The target is the Hpt domain-containing protein from Pseudomonas aeruginosa.

Target sequence: MTPDQMRDASLLELFRLEAEAQTQVLNAGLMALERSPTQADQLEACMRAAHSLKGAARIVGLDAGVRVAHVMEDCLVEAQDGRQC

Starting minibinder sequence: PRKRILLIFFAGGSEDELEEQLEAVREAKEQFKERGIDSDDVIELLDAMEEALEEVIAEKKAAKRRRRRR

Predicted structure:
């Protein structure tokens, strides 16, 4: 294993930890929104988690992960703008 | 469990947008699998998004066929 491969594996491990943490935030917020879709604080928490995931995916070069995080951000922005959509 | 809120999120999108989003989710699942990202929570969220997008797209296509019948 080359030094570059060891660094890439370390970055991916950090992404795994961040993705797991932020996905848990998203799941909790989405569950809360399913019960009461008009919770602005939960929409904001989900937005922060999606934005963090997008940044983390960008750093490790997971292009498709960046696009999916952006999809989630867009959905959450639309929900905020529409309020009780 | 959270599928209903995902269906609501995607229901407002155009068929073309939703198909692009579905492609991105499928590519993310493949990319994450290749790179060893296997957290159950992450995989489950991607699966839920894929399933919700597939359902909304299918319903939009079915509704479109009903409106265009001669």
């Amino acid at each position: 294993m080359t030094p570059d491969q060891m660094r890439d594996a370390s970055l991916l491990e950090l992404f795994r930890l961040e993705a797991e943490a932020q996905t848990q935030v998203l799941n909790a917020g989405l569950m809360a929104l399913e019960r009461s879709p008009t919770q602005a604080d939960q929409l904001e928490a989900c937005m922060r988690a999606a934005h963090s995931l997008k940044g983390a995916a960008r750093i490790v070069g997971l292009d498709a992960g960046v696009r999916v995080a952006h999809v989630m951000e867009d959905c959450l922005v639309e929900a905020q703008d529409g309020r009780q959509c | 469990p959270r599928k209903r809120i995902l269906l609501i999120f995607f229901a407002g999108g155009s068929e073309d947008e939703l198909e692009e989003q579905l492609e991105a989710v499928r590519e993310a699942k493949e990319q994450f699998k290749e790179r060893g990202i296997d957290s159950d929570d992450v995989i489950e969220l991607l699966d839920a998004m894929e399933e919700a997008l597939e359902e909304v797209i299918a319903e939009k296509k079915a509704a479109k066929r009903r409106r265009r019948r001669r």

All structures and binding outcomes below came from computational prediction, not from measurement.

## Variant 1: F10L+G36P

In the starting design, the first template, binder F10 in helix 1 rested on target C75, and the backbone of loop residue G36 hydrogen-bonded to target R16. With F10L+G36P, computed binding went down sharply. No reliable bound arrangement emerged. Proline may have distorted the loop, or leucine may have covered C75 poorly, but the two effects could not be separated.

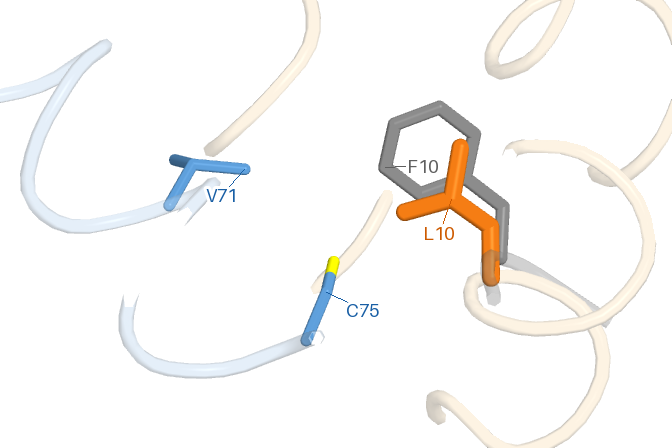
F10L near target V71 and C75, with the old side chain in gray, the new one in orange and target residues in blue. Only one of the repeated predictions is pictured each time, with dashes for its possible hydrogen bonds; the text follows the consensus of the predictions, so the two can differ.

## Variant 2: A24E+A28T+L45A

In helix 2, A24 grazed target A64, R67 and V68, and A28 sat against target A64; L45 in helix 3 lay on target T23. Predicted binding was greatly reduced, and the binder could not be placed with confidence. Larger side chains may have crowded the close approach of helix 2, while L45A may have left a gap.

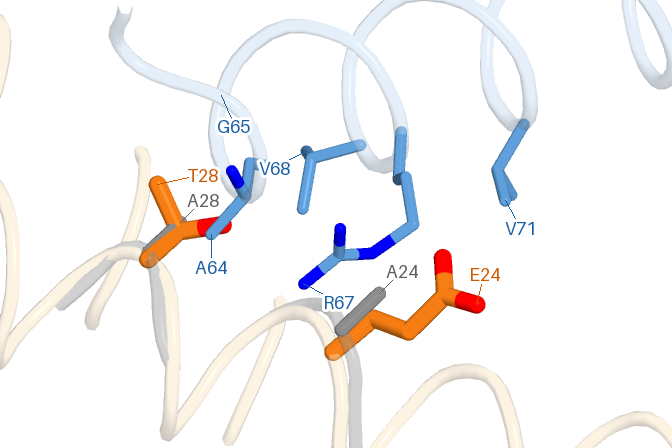
A28T and A24E beside target A64, G65, R67, V68 and V71.

## Variant 3: R2H

R2, at the start of helix 1, hydrogen-bonded to target N27 and packed against N27 and L30. Predicted binding was essentially unchanged with histidine, so the template stayed. H2 reproduced these interactions, suggesting that arginine's length and charge were dispensable here.

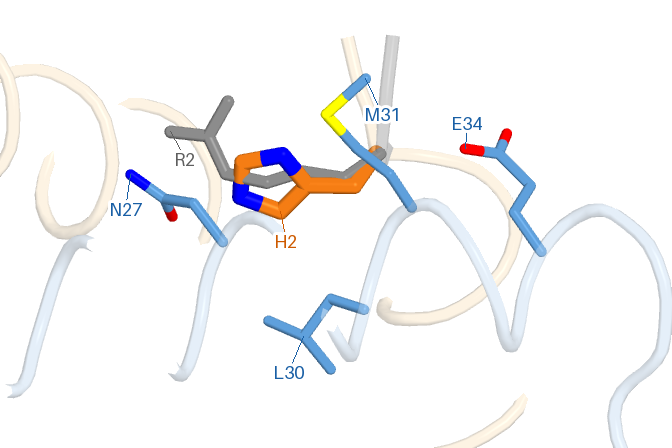
R2H with target N27, L30, M31 and E34.

## Variant 4: R2L+Q21N+Q31E

Besides R2, this variant altered two helix 2 glutamines: Q21, which touched target V71, and Q31, which lay on target L62 and hydrogen-bonded to the A64 backbone. It scored about level with the template in predicted binding. L2 traded the N27 hydrogen bond for contact with target M31, N21 still reached V71, and E31 kept only L62. Either the lost hydrogen bonds mattered little or new packing offset them.

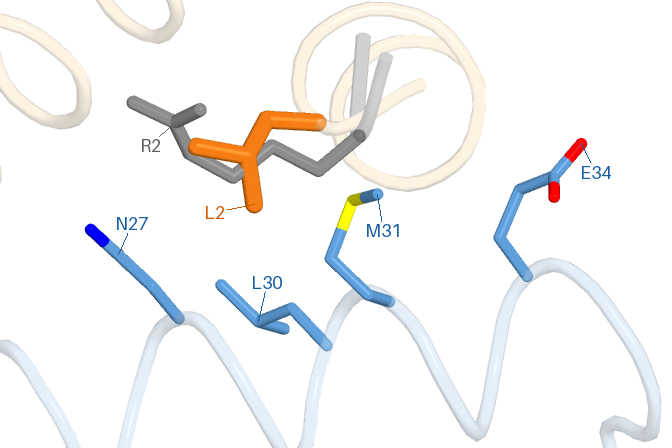
R2L among target N27, L30, M31 and E34.

## Variant 5: R35E

R35, at the end of helix 2, leaned on target L12 and L62. Reversing its charge left computed binding about where it was. E35 gave up that packing, but its backbone hydrogen-bonded to target R16. This position did not appear to need a positive charge.

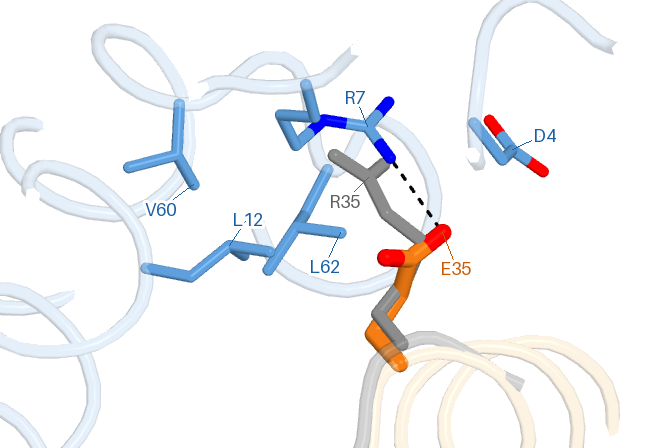
R35E near target D4, R7, L12, V60 and L62.

## Variant 6: R2L+F9L

R2L, at the target N27/L30 contact, was paired with a mutation of helix 1 residue F9, whose ring lay among target L30, M72, C75 and L76. Predicted binding was unchanged. L9 only brushed that patch, while L2 added target M31 and binder L6 settled on target M72. These nonpolar contacts may have made up for the missing ring.

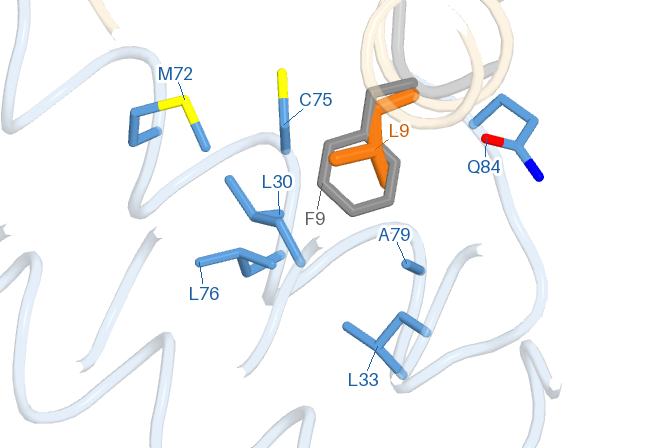
F9L facing target L30, L33, M72, C75, L76, A79 and Q84.

## Variant 7: F32I

F32 in helix 2 covered target F15, L62 and G65. The isoleucine variant was predicted to bind about as tightly as the template. I32 made only glancing contact with F15 and L62, and binder R35 gained a hydrogen bond to the target V60 backbone. A smaller hydrophobic side chain was apparently sufficient.

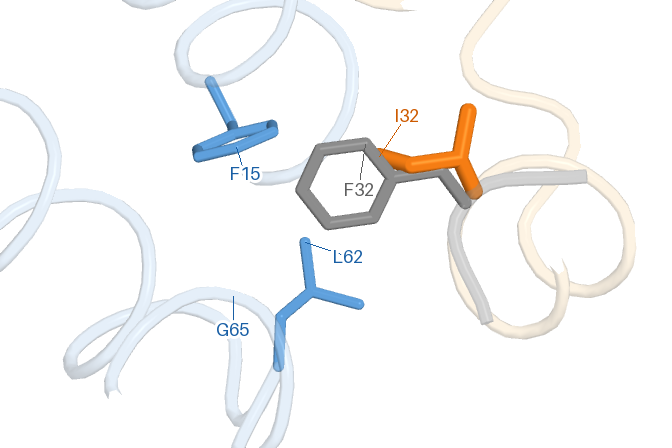
F32I against target F15, L62 and G65.

## Variant 8: I8V+F32Q

I8 in helix 1 had no stable contact with the target, whereas F32 occupied the F15/L62/G65 patch. Computed binding went down. Neither V8 nor Q32 held a contact, and binder G36 lost its hydrogen bond to target R16. Since isoleucine had been tolerated at 32, a polar amide facing this greasy patch was the likelier cause, though I8V could have contributed.

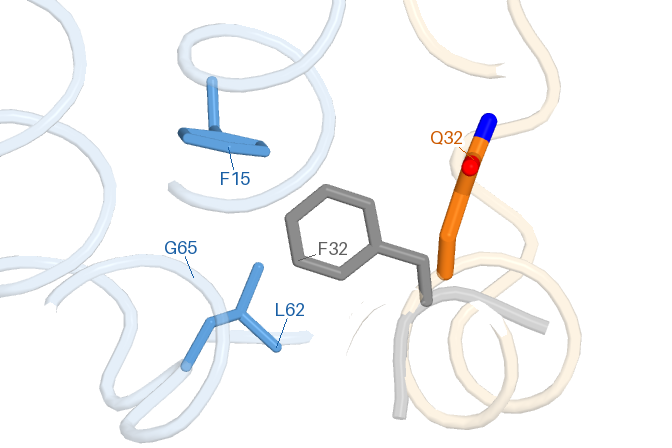
F32Q beside target F15, L62 and G65.

## Variant 9: R2Y+Q31F

Aromatic rings replaced R2, which touched target N27 and L30, and Q31, which touched target L62 and the A64 backbone. The pair was predicted to weaken binding greatly. Y2 retained the N27 hydrogen bond and added M31, while F31 kept L62 but lost the bond to A64. Variant 4 had lost that bond without a penalty, so the contacts did not explain the drop; ring bulk was one possibility.

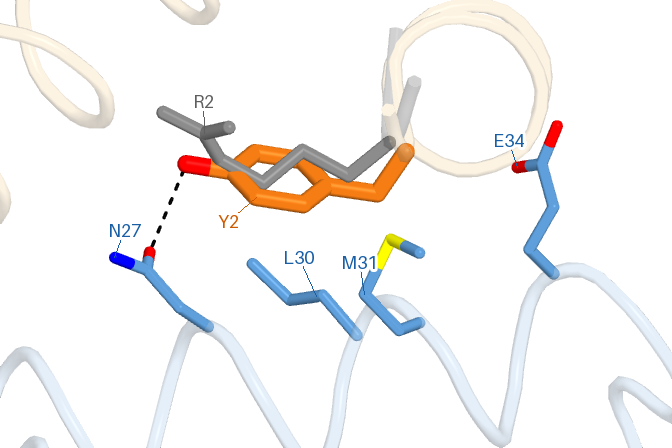
R2Y with target N27, L30, M31 and E34.

## Variant 10: I8Y

Tyrosine replaced I8, which had made no lasting contact with the target. Predicted binding was improved, and this variant became the template. Y8 reached target loop residues P37 and Q84, binder I5 also met P37, and the backbones of R4 and I5 hydrogen-bonded to target E34. The longer, flat side chain probably bridged a gap that isoleucine could not span.

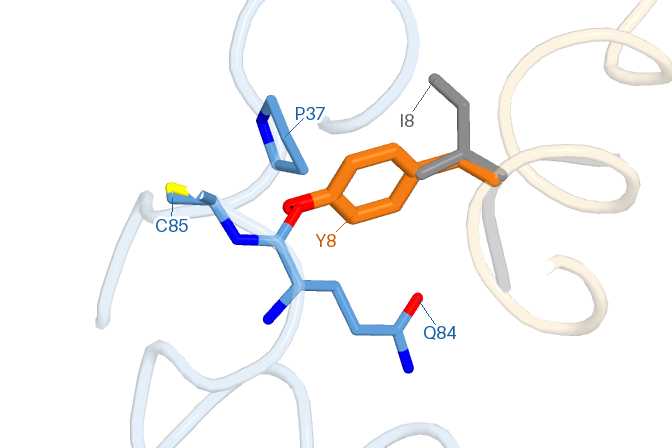
I8Y near target P37, Q84 and C85.

## Variant 11: I5L+F32A

I5 in helix 1 nestled against target L30, L33 and P37, with a backbone hydrogen bond to E34, and F32 covered target F15, L62 and G65. The variant was predicted to bind more weakly. L5 preserved most of its contacts, exchanging P37 for packing on E34, but A32 no longer engaged the target. Together with variants 7 and 8, this suggested that position 32 needed some hydrophobic bulk, although I5L was not tested alone.

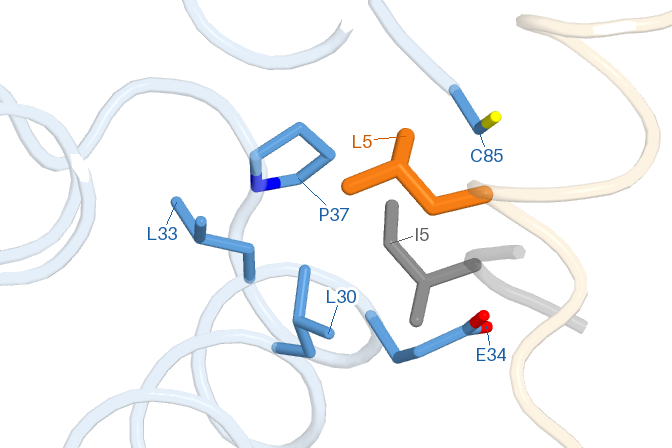
I5L among target L30, L33, E34, P37 and C85.

## Variant 12: M49S

M49 in helix 3 lay across target V68 and M72. With serine there, computed binding went down. S49 hardly reached M72, and binder F9 lost its own contact with that residue. A short polar side chain probably left this hydrophobic surface uncovered and loosened the neighboring packing.

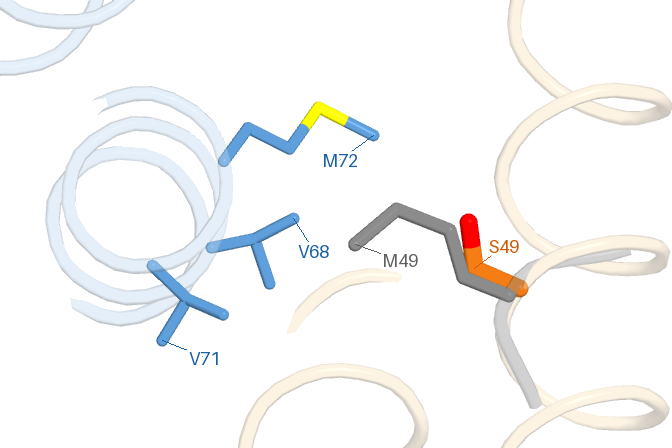
M49S facing target V68, V71 and M72.

## Variant 13: L6A+F9L

Both mutations shortened helix 1 side chains near target M72: L6 skimmed it, and F9 packed against it along with L30, C75 and L76. Predicted binding was greatly reduced. A6 lost touch with the target, and L9 kept every partner except M72. F9L had been tolerated in variant 6, where L6 moved onto M72, so trimming both may have removed that backup. L6 might also have supported the binder's own fold.

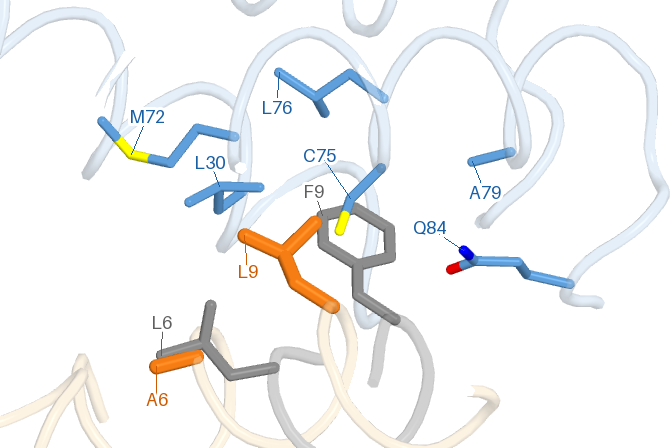
F9L and L6A near target L30, M72, C75, L76, A79 and Q84.

## Variant 14: Y8H+E27V+L46I

Y8 rested on target P37 and Q84, E27 in helix 2 formed a salt bridge with target R67, and L46 in helix 3 lightly touched target V68. This variant scored below the template in predicted binding. H8 and I46 made no persistent contacts, and V27 exchanged the salt bridge for packing on target A64. Losing the tyrosine contacts gained in variant 10 was a plausible cause, but the other mutations could have shared the blame.

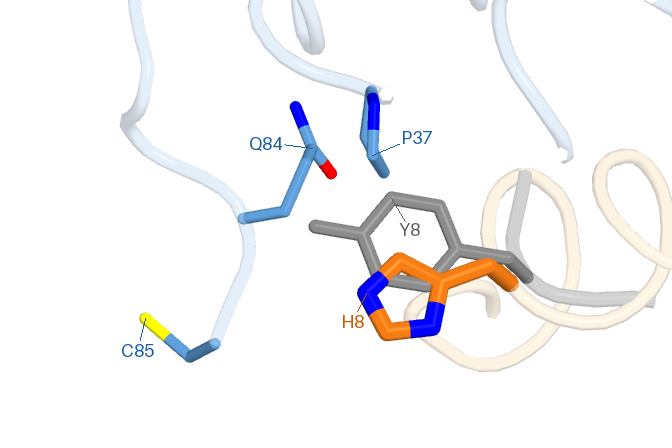
Y8H beside target P37, Q84 and C85.

## Variant 15: F9L+Q21R

F9 sat on target L30, M72, C75 and L76, and Q21 touched target V71. The pair was predicted to strengthen binding and was carried into the template. L9 kept C75 and L76 and formed a backbone-to-backbone hydrogen bond with C85, the last residue of the target chain. R21 retained V71, packed against C85 and hydrogen-bonded to its backbone, while the Y8 backbone bonded to target Q84.

Arginine's reach and hydrogen-bond donors likely helped secure this tail, and the smaller leucine may have made room for it. Neither earlier F9L variant had produced a gain, but Q21R was never tested alone.

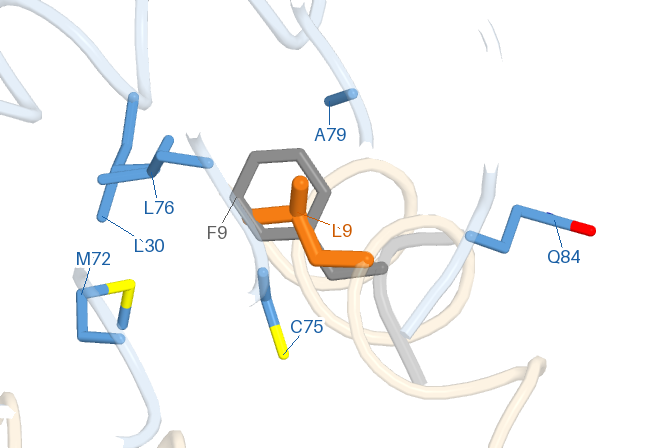
F9L with target L30, M72, C75, L76, A79 and Q84.

## Variant 16: P1S+R2I+R65K

P1 at the binder's tip brushed target M31 and E34, R2 hydrogen-bonded to target N27 and lay on L30, and R65 in helix 3 had no regular target partner. Computed binding went up, and all three mutations joined the template. The S1 backbone hydrogen-bonded to E34, while the R4 and I5 backbones ceased to. I2 packed against N27, L30 and M31, and K65 stayed out of the interface.

The helix tip may have seated better without proline. Leucine at 2 had made the same contacts in variants 4 and 6 with no net gain, so that packing alone was an incomplete explanation.

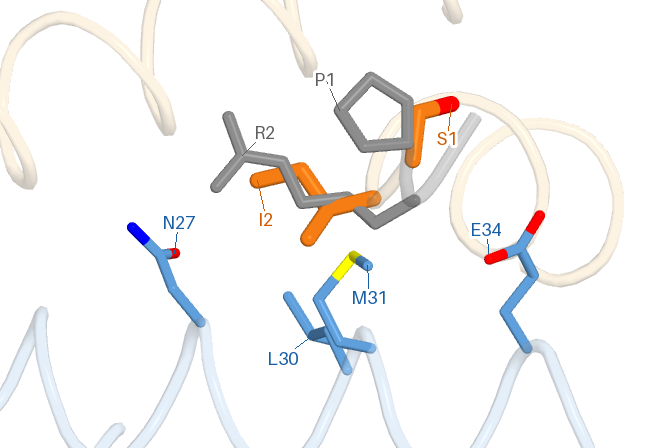
R2I and P1S near target N27, L30, M31 and E34.

## Variant 17: L9Y+E27L

L9 held its backbone hydrogen bond to target C85, and E27 paired with target R67. Predicted binding was about the same, and the template was retained. Y9 kept the C85 bond, packed against target A79 and hydrogen-bonded to the P37 backbone. L27 lay on target A64, while the salt bridge and binder Q31's bond to A64 disappeared. Gains and losses may have cancelled, or neither position was very sensitive to these mutations.

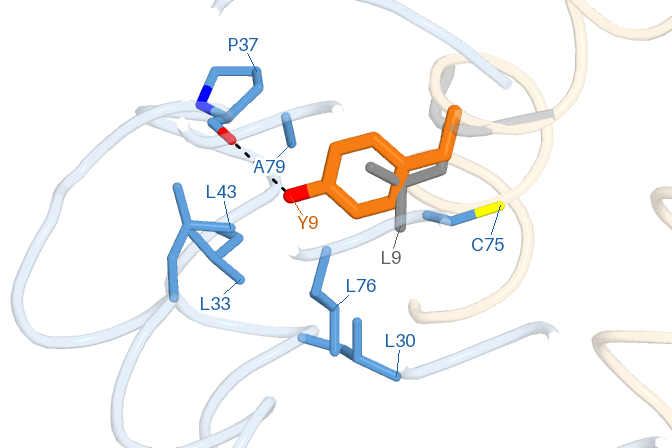
L9Y among target L30, L33, P37, L43, C75, L76 and A79.

## What the predictions favored

The best design was variant 16, carrying P1S+R2I+I8Y+F9L+Q21R+R65K. It had a confidently modelled interface and was predicted to bind far more tightly than the starting design.

Final sequence: SIKRILLYLFAGGSEDELEERLEAVREAKEQFKERGIDSDDVIELLDAMEEALEEVIAEKKAAKKRRRRR

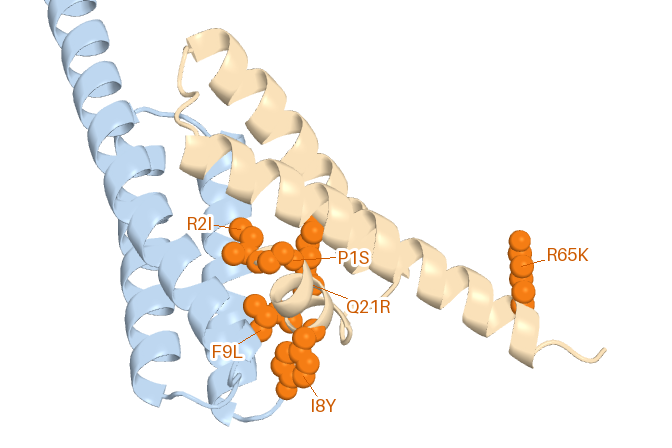
The final complex, with the target in pale blue, the binder in pale orange and side chains that differ from the start as orange spheres.

The predictions favored hydrophobic coverage of the target's helices: binder I2 and I5 around target L30, L6 and M49 on target M72, and phenylalanine or isoleucine at 32 facing target F15 and L62. They also favored reaching the target's tail, with tyrosine at 8 against Q84, and arginine at 21, together with leucine at 9, holding C85. The clearest single-mutation evidence supported Y8 and M49. Positions 2, 9 and 35 accepted varied side chains, and the salt bridge from E27 to target R67 could be lost in at least one combination.

The main changes to avoid, by these predictions, were small or polar residues at 32 and 49, and shortening 6 and 9 together. The other large losses came from combinations whose members were never isolated: F10L+G36P, A24E+A28T+L45A and R2Y+Q31F. The cautious reading was to keep F10 and L45 for packing, alanines at 24 and 28, glycine in the loop at 36, and no bulky ring at 31.